The starting design was a 123-residue nanobody that sat against a DUF3820 family protein from Flavobacteriaceae, mainly through CDR3. All structures and binding effects here were predicted by computer, and none was measured.

Target: MYNQHHKGKLLELAHYKMPFGKYKGRYLVDLPIAYLVWFRQKGYPPGKLGEHMQTMLDVKSDGLEPLIRKLQKEFPL

Starting nanobody: QVQLQESGGGLVQAGGSLRVSCAASGRTISTYAVAWFRQAPGKEREFLAAMDDDGDTEYGDSVRGRFTISRDYAKNSVDLQLDGLRPEDTAVYYCAADENNYAGIFARGYDYWGQGTQVTVSS

Folding the sequences together gives this model.
């Protein structure tokens, strides 16, 4: 179902942690927006990390961060 | 503007050790992230080690436990101790610096690069 597929991707994003660098181990939702913008300017990393960073920057730019935090709370790992 | 120059490369027998150094001029790099990469002929550039301005370190999987990154504040340099060297460690070793401390393992994030130093490991 479209809503379940979309929710599954957002849930994956909600639990994704930064695998390297200054903010290693933080959820992407907890990254500063300036850090995400910096990666956009340099070119996002390949693979899932880059895709999630791009989506998270869109989430933060659109004021949708609370949706991600709600997913974290409702579906803890 | 900061300029980086690597030194300490050379020929070493397998199992041996070398210390490569990344000396900076123009500005102190104590507030920069500094990383070491290497590139062998016909291969893609490989991340080896990085240290940020807080002293936190990261290592590539192929070198963890064998290579050690450190800063020398008096010399304005960042060194990489290469232990347990193998023929597959043969490459040009590059240092790079990132004023933002954001790049980590991400080579595209480093704006300043040295010219490289050759390390050759014989069997």
């Amino acid at each position: 179902m479209y809503n379940q597929h979309h929710k599954g991707k957002l849930l994956e994003l909600a639990h994704y942690k930064m695998p390297f660098g200054k903010y290693k181990g933080r959820y992407l939702v907890d990254l500063p927006i300036a850090y995400l913008v910096w990666f956009r300017q340099k070119g996002y990393p390949p693979g899932k990390l880059g895709e999630h960073m791009q989506t998270m920057l869109d989430v933060k730019s659109d004021g949708l961060e609370p949706l991600i935090r709600k997913l974290q709370k409702e579906f803890p790992l | 503007q900061v300029q980086l120059q690597e030194s300490g490369g050379g020929l070493v027998q397998a199992g041996g050790s070398l210390r490569v150094s990344c000396a900076a001029s123009g500005r102190t790099i104590s507030t920069y992230a500094v990383a070491w990469f290497r590139q062998a002929p016909g291969k893609e550039r490989e991340f080896l080690a990085a240290m940020d301005d807080d002293g936190d370190t990261e290592y590539g999987d192929s070198v963890r436990g064998r290579f050690t990154i450190s800063r020398d504040y008096a010399k304005n340099s960042v060194d990489l101790q290469l232990d347990g060297l193998r023929p597959e460690d043969t490459a040009v070793y590059y240092c790079a610096a990132d004023e933002n401390n954001y790049a980590g393992i991400f080579a595209r994030g480093y704006d300043y690069w040295g010219q490289g130093t050759q390390v050759t490991v014989s069997s």

Numbering is sequential along each chain rather than by an antibody scheme. In CDR3, Tyr102 lay against the target's loop residue Lys22 and helical Tyr35 and Trp38. Ile105 and Phe106 shared target Phe20, with Phe106 also reaching Phe39 and Pro45. Asp111 formed a salt bridge with target Lys42, while Arg108 leaned on that lysine and hydrogen-bonded to the Gly43 backbone. From CDR2, Glu58 touched target Phe20 and hydrogen-bonded to the Gly21 backbone. This design was the first template, meaning the best so far, on which swaps were made.

In trial 1, Asp53Phe, Phe106Leu and Gly109Tyr probably left the binder holding far less tightly. No reliable pose emerged. Leucine may have covered target Phe20, Phe39 and Pro45 less well than a ring, but the three swaps could not be separated.

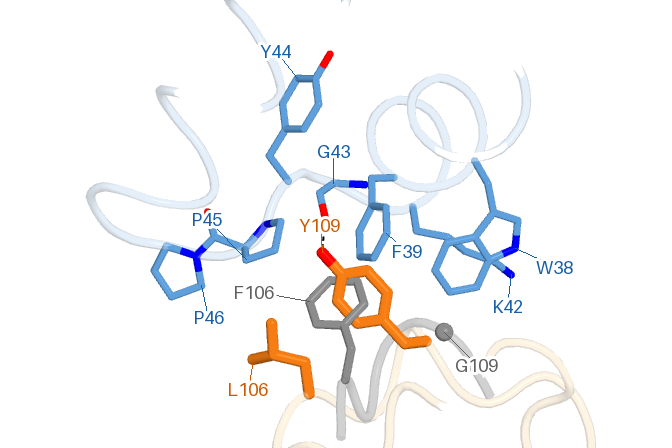
Gly109Tyr and Phe106Leu near target Trp38, Phe39, Lys42 and Pro45, with old side chains gray, new ones orange and target residues blue. These views use one predicted model apiece and draw its polar contacts as dashes; the discussion ignores those that don't recur across predictions.

Trial 2 tested Ala103Ile, and the predicted verdict was a large loss. Alanine had only grazed target Phe20 and Trp38. The variant could not be placed confidently, suggesting little room for a branched side chain.

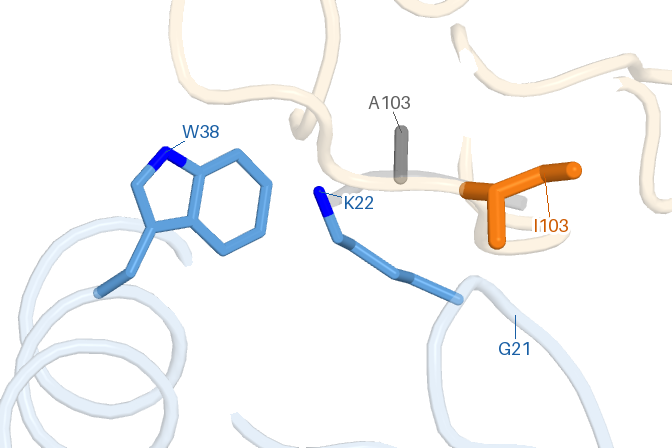
Ala103Ile beside target Gly21, Lys22 and Trp38.

Trial 3's variant, with Asp54Trp, Tyr102Ile and Gly109Glu, was expected to bind far more weakly than the template. Its pose was uncertain. Removing the ring from target Tyr35 and Trp38 was a plausible cause, though not an isolated one.

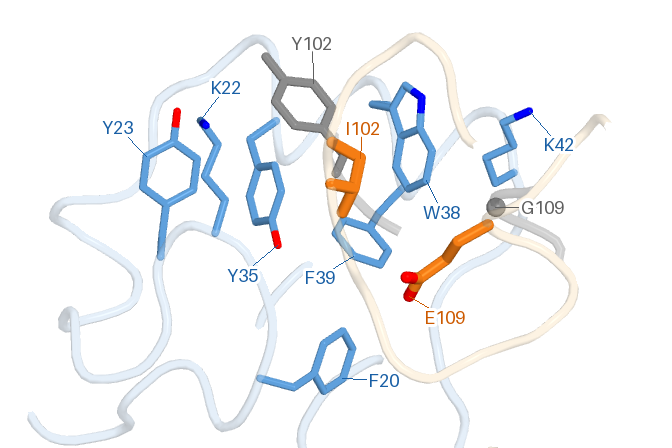
Tyr102Ile and Gly109Glu, overlaid on the template's pose, near target Tyr35, Trp38 and Lys42.

In trial 4, Asn100Ser, Phe106Tyr and Asp111Tyr were predicted to loosen binding greatly. They brought a hydroxyl to a hydrophobic patch and removed the acid paired with target Lys42. Either could have hurt, but there was no dependable pose to check.

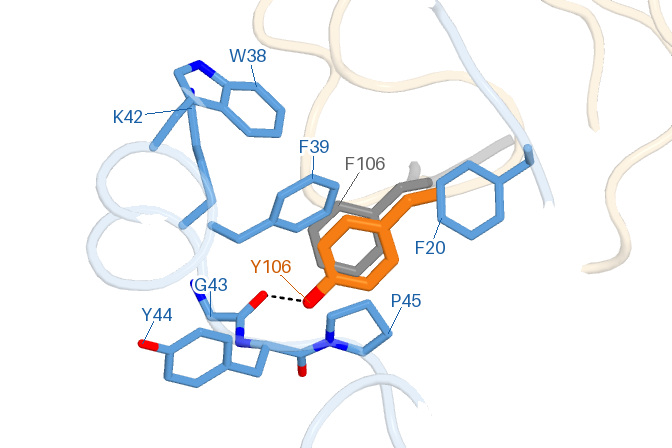
Phe106Tyr among target Phe20, Phe39 and Pro45.

Trial 5 combined Asn101Tyr, Gly104Ala and Asp111Glu, for a large computed loss. Asn101 had brushed target Lys22, and Gly104 target Phe20 and Gly21. Position 111 kept its charge, so added bulk or length may explain why no convincing pose remained.

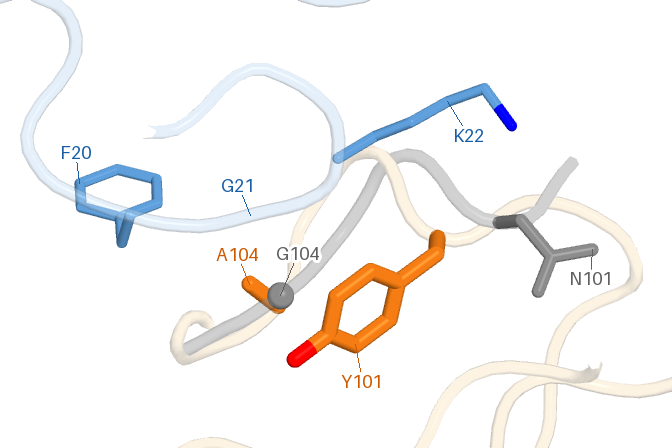
Asn101Tyr and Gly104Ala along target Phe20, Gly21 and Lys22.

The Glu58Tyr variant of trial 6 was expected to bind about as well as the template. Tyrosine kept target Phe20 and added Lys24, but gave up the Gly21 hydrogen bond. Binder Asn101 gained contact with target Gly21 and a backbone hydrogen bond with Lys22, while Arg108 lost its bond to target Gly43. These changes apparently cancelled, and Glu58 stayed.

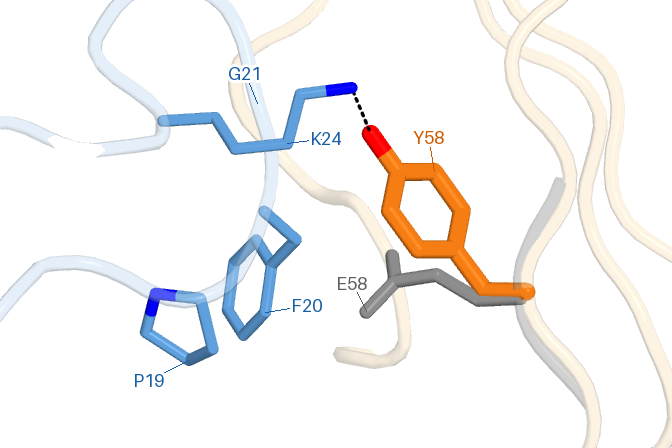
Glu58Tyr near target Phe20, Gly21 and Lys24, with the old binder overlaid on the new pose.

In trial 7, Asp54Arg left the binder with a far weaker predicted grip. Asp54 had no steady contact and the variant no trustworthy pose, so contacts did not explain it. Repulsion from nearby target Lys22 was one possibility.

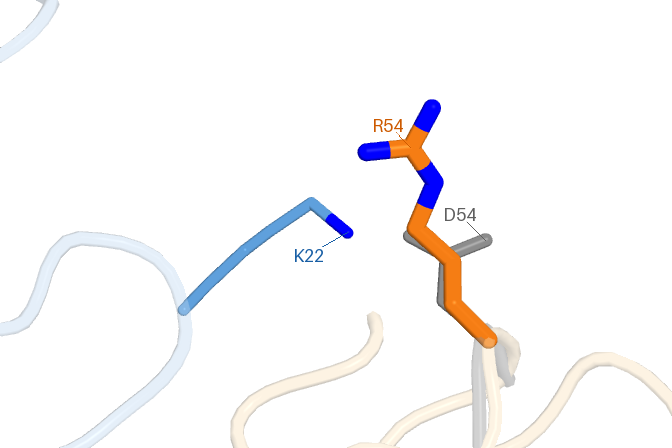
Asp54Arg, overlaid on the template's pose, with target Lys22.

Trial 8 tested Ala103Val, and the computed verdict was a heavy loss. As with isoleucine, no clear pose survived. Even two extra methyl groups seemed too much beside target Trp38, or the branching may have strained the binder's loop.

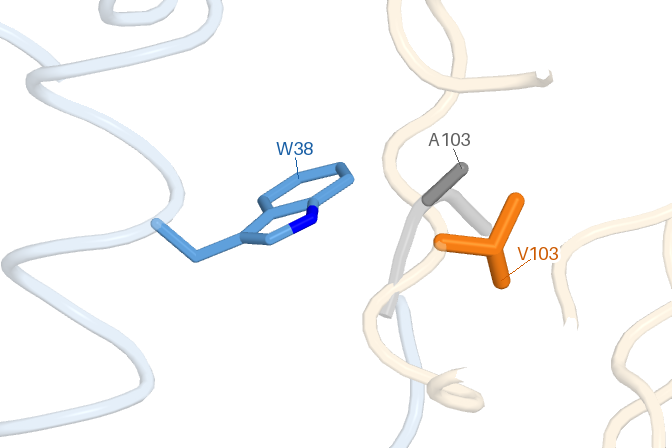
Ala103Val next to target Trp38.

Trial 9's Tyr102Trp variant was expected to bind more tightly than the template. Tryptophan kept target Tyr35 and Trp38 and traded Lys22 for Ala34, while binder Asp52 gained a salt bridge to Lys22. The broader ring probably covered the helix better. This became the template.

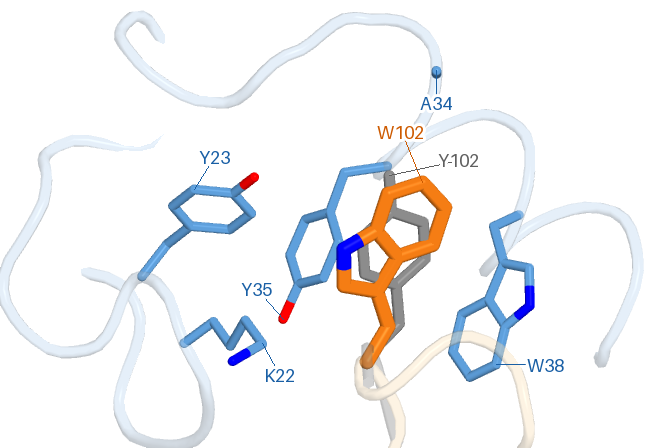
Tyr102Trp with target Lys22, Ala34, Tyr35 and Trp38.

In trial 10, Gly109Gln was predicted to weaken binding. Glutamine packed against target Trp38 and Lys42, which glycine had hardly reached. Binder Asp56 and Asp98 gained salt bridges to target Lys22 and Lys42 respectively, and Trp102 touched Lys22. However, binder Asp53 lost its bridge to Lys22, and Phe106 came off target Phe39. The new contacts apparently did not repay those losses.

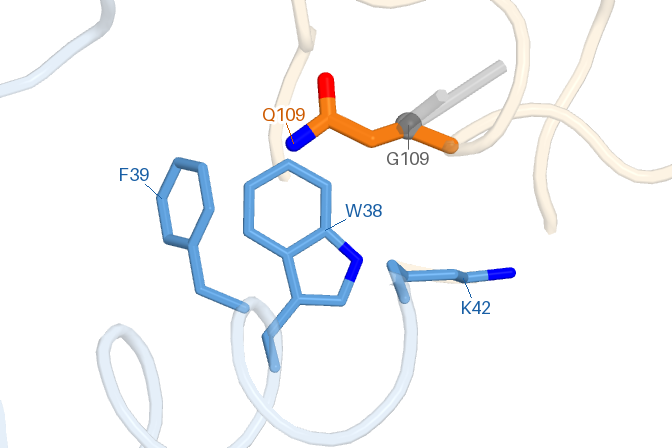
Gly109Gln beside target Trp38, Phe39 and Lys42.

Trial 11 tested Asn100Asp, and the predicted verdict was a gain. In the template, Asn100 hydrogen-bonded to target Trp38. Aspartate kept that bond and also rested against the residue, although Arg108 lost its bond to target Gly43. A carboxylate may have been the better acceptor for the indole NH. Asp100 joined Trp102 in the template.

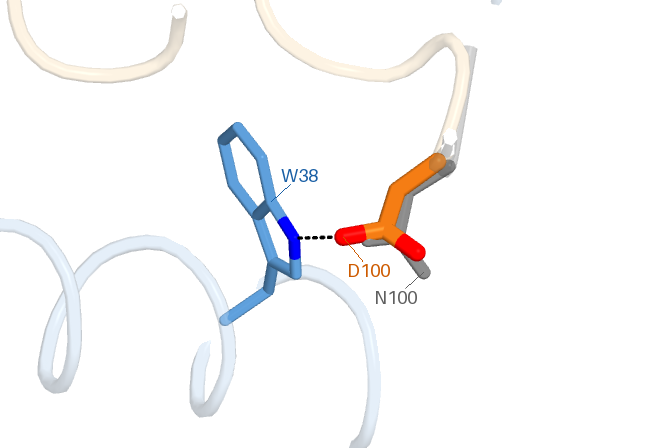
Asn100Asp next to target Trp38.

Trial 12's variant, with Asp100Tyr, Trp102Tyr and Ala103Met, was expected to bind far less tightly than the template. It had no reliable pose. It removed both earlier gains and enlarged position 103, all around target Trp38, so no one swap could be blamed.

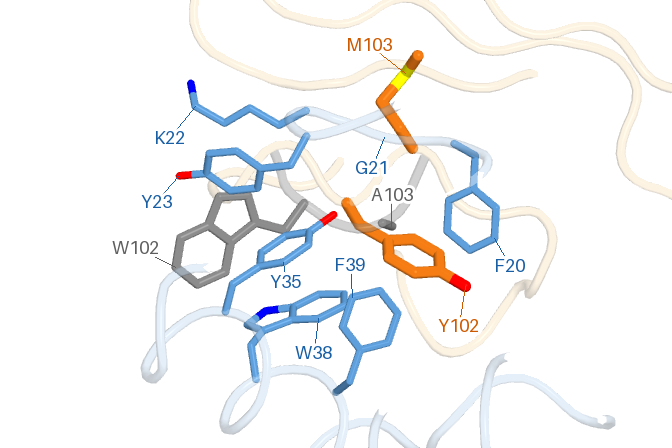
Trp102Tyr and Ala103Met near target Phe20, Lys22, Tyr35 and Trp38.

In trial 13, Ala33Leu, Phe106Trp and Ala107Pro were predicted to tighten binding. By then Phe106 touched target Phe20, Phe39, Gly43, Tyr44 and Pro45. Tryptophan extended this to Pro46 and hydrogen-bonded to the Gly43 backbone, which a phenyl ring cannot do. Binder Asp98 gained target Trp38, while Arg108 left target Lys42. Positions 33 and 107 made no steady contact before or after, so Trp106 was the likeliest contributor, though its companions may have shaped the loops. All three entered the template.

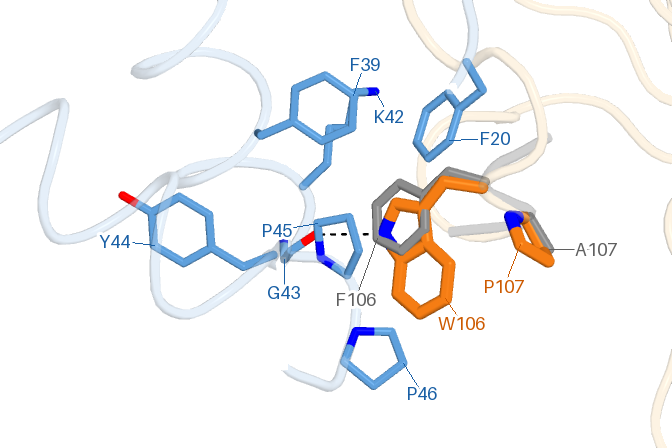
Phe106Trp and Ala107Pro with target Phe20, Phe39 and Gly43 through Pro46.

Trial 14 tested Asp100Ala, and the computed verdict was roughly neutral. Alanine still touched target Trp38, without the hydrogen bond. Trp106 gained packing against target Trp38, Lys42 and Gly43 while losing Pro46 and its Gly43 hydrogen bond. The bond from position 100 thus seemed dispensable in this setting, but the template kept Asp100.

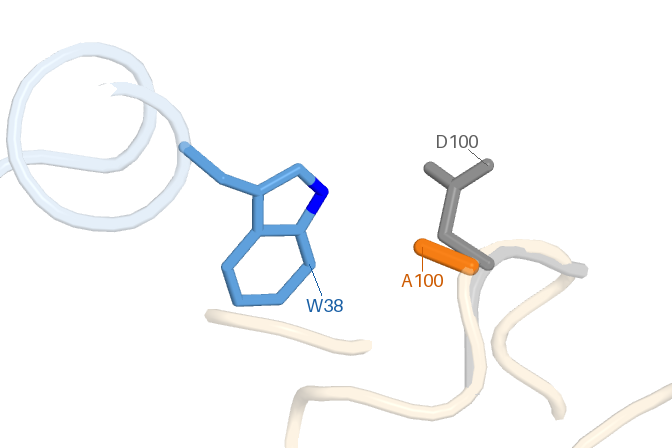
Asp100Ala next to target Trp38.

The Asp111Arg variant of trial 15 was expected to bind much more weakly than the template. It put a positive charge where an acid had paired with target Lys42, and the pose became uncertain, plausibly through repulsion.

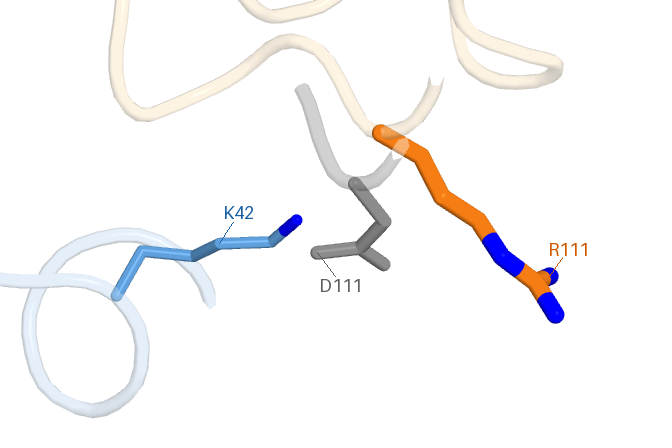
Asp111Arg with target Lys42.

In trial 16, Asp98Tyr, Trp102Tyr and Gly109Pro left predicted binding far weaker. All three positions had bordered target Trp38. The smaller ring at 102 gave back an earlier gain, and proline may have distorted the loop, but without a credible pose the cause stayed open.

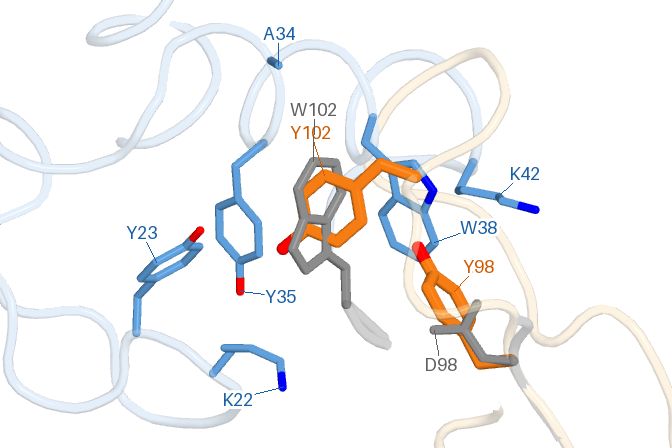
Trp102Tyr and Asp98Tyr, overlaid on the template's pose, near target Tyr35, Trp38 and Lys42.

Trial 17 tested Gly104Tyr, and the predicted verdict was a large loss. Glycine had skimmed target Phe20 and Gly21, whereas tyrosine pressed on Gly21 and Lys22. Binder Asp53 and Asp54 lost their salt bridges to that lysine, and Asp98 lost target Trp38. The ring seemingly displaced better interactions than it supplied.

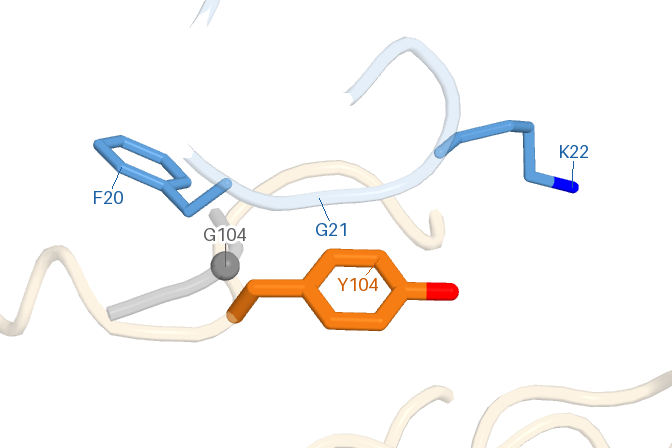
Gly104Tyr along target Phe20, Gly21 and Lys22.

The best design came from trial 13 and carried Ala33Leu, Asn100Asp, Tyr102Trp, Phe106Trp and Ala107Pro. It was predicted to bind far better than the start, with a confidently modelled interface.

Final nanobody: QVQLQESGGGLVQAGGSLRVSCAASGRTISTYLVAWFRQAPGKEREFLAAMDDDGDTEYGDSVRGRFTISRDYAKNSVDLQLDGLRPEDTAVYYCAADEDNWAGIWPRGYDYWGQGTQVTVSS

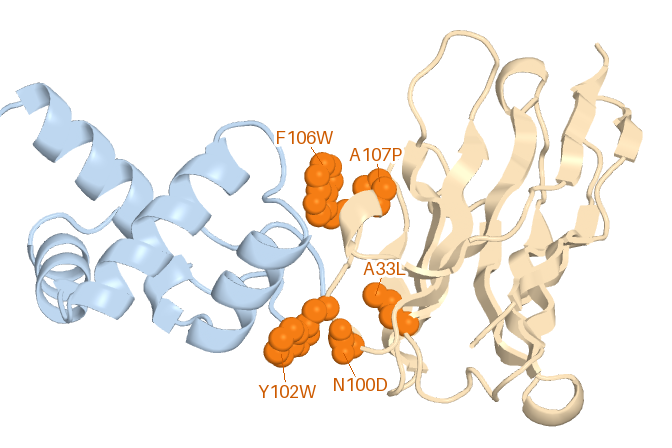
The whole final complex, with the target pale blue, the binder pale orange and side chains that differ from the start as orange spheres.

Overall, the predictions favored two large aromatic anchors: Trp102 on the target's helix at Ala34, Tyr35 and Trp38, and Trp106, never tested alone, among target Phe20, Phe39 and Gly43 through Pro46. Binder Ile105 and Glu58 covered target Phe20, with tyrosine doing about as well at 58. Acids surrounded these anchors, with Asp52, Asp53 and Asp54 facing target Lys22, Asp111 facing target Lys42, and Asp98 and Asp100 against target Trp38, although alanine sufficed at 100 in the final design. The predictions disfavored arginine at 54 or 111, and they preferred Ala103, Gly104 and Gly109 left small, even where a larger side chain made new contacts.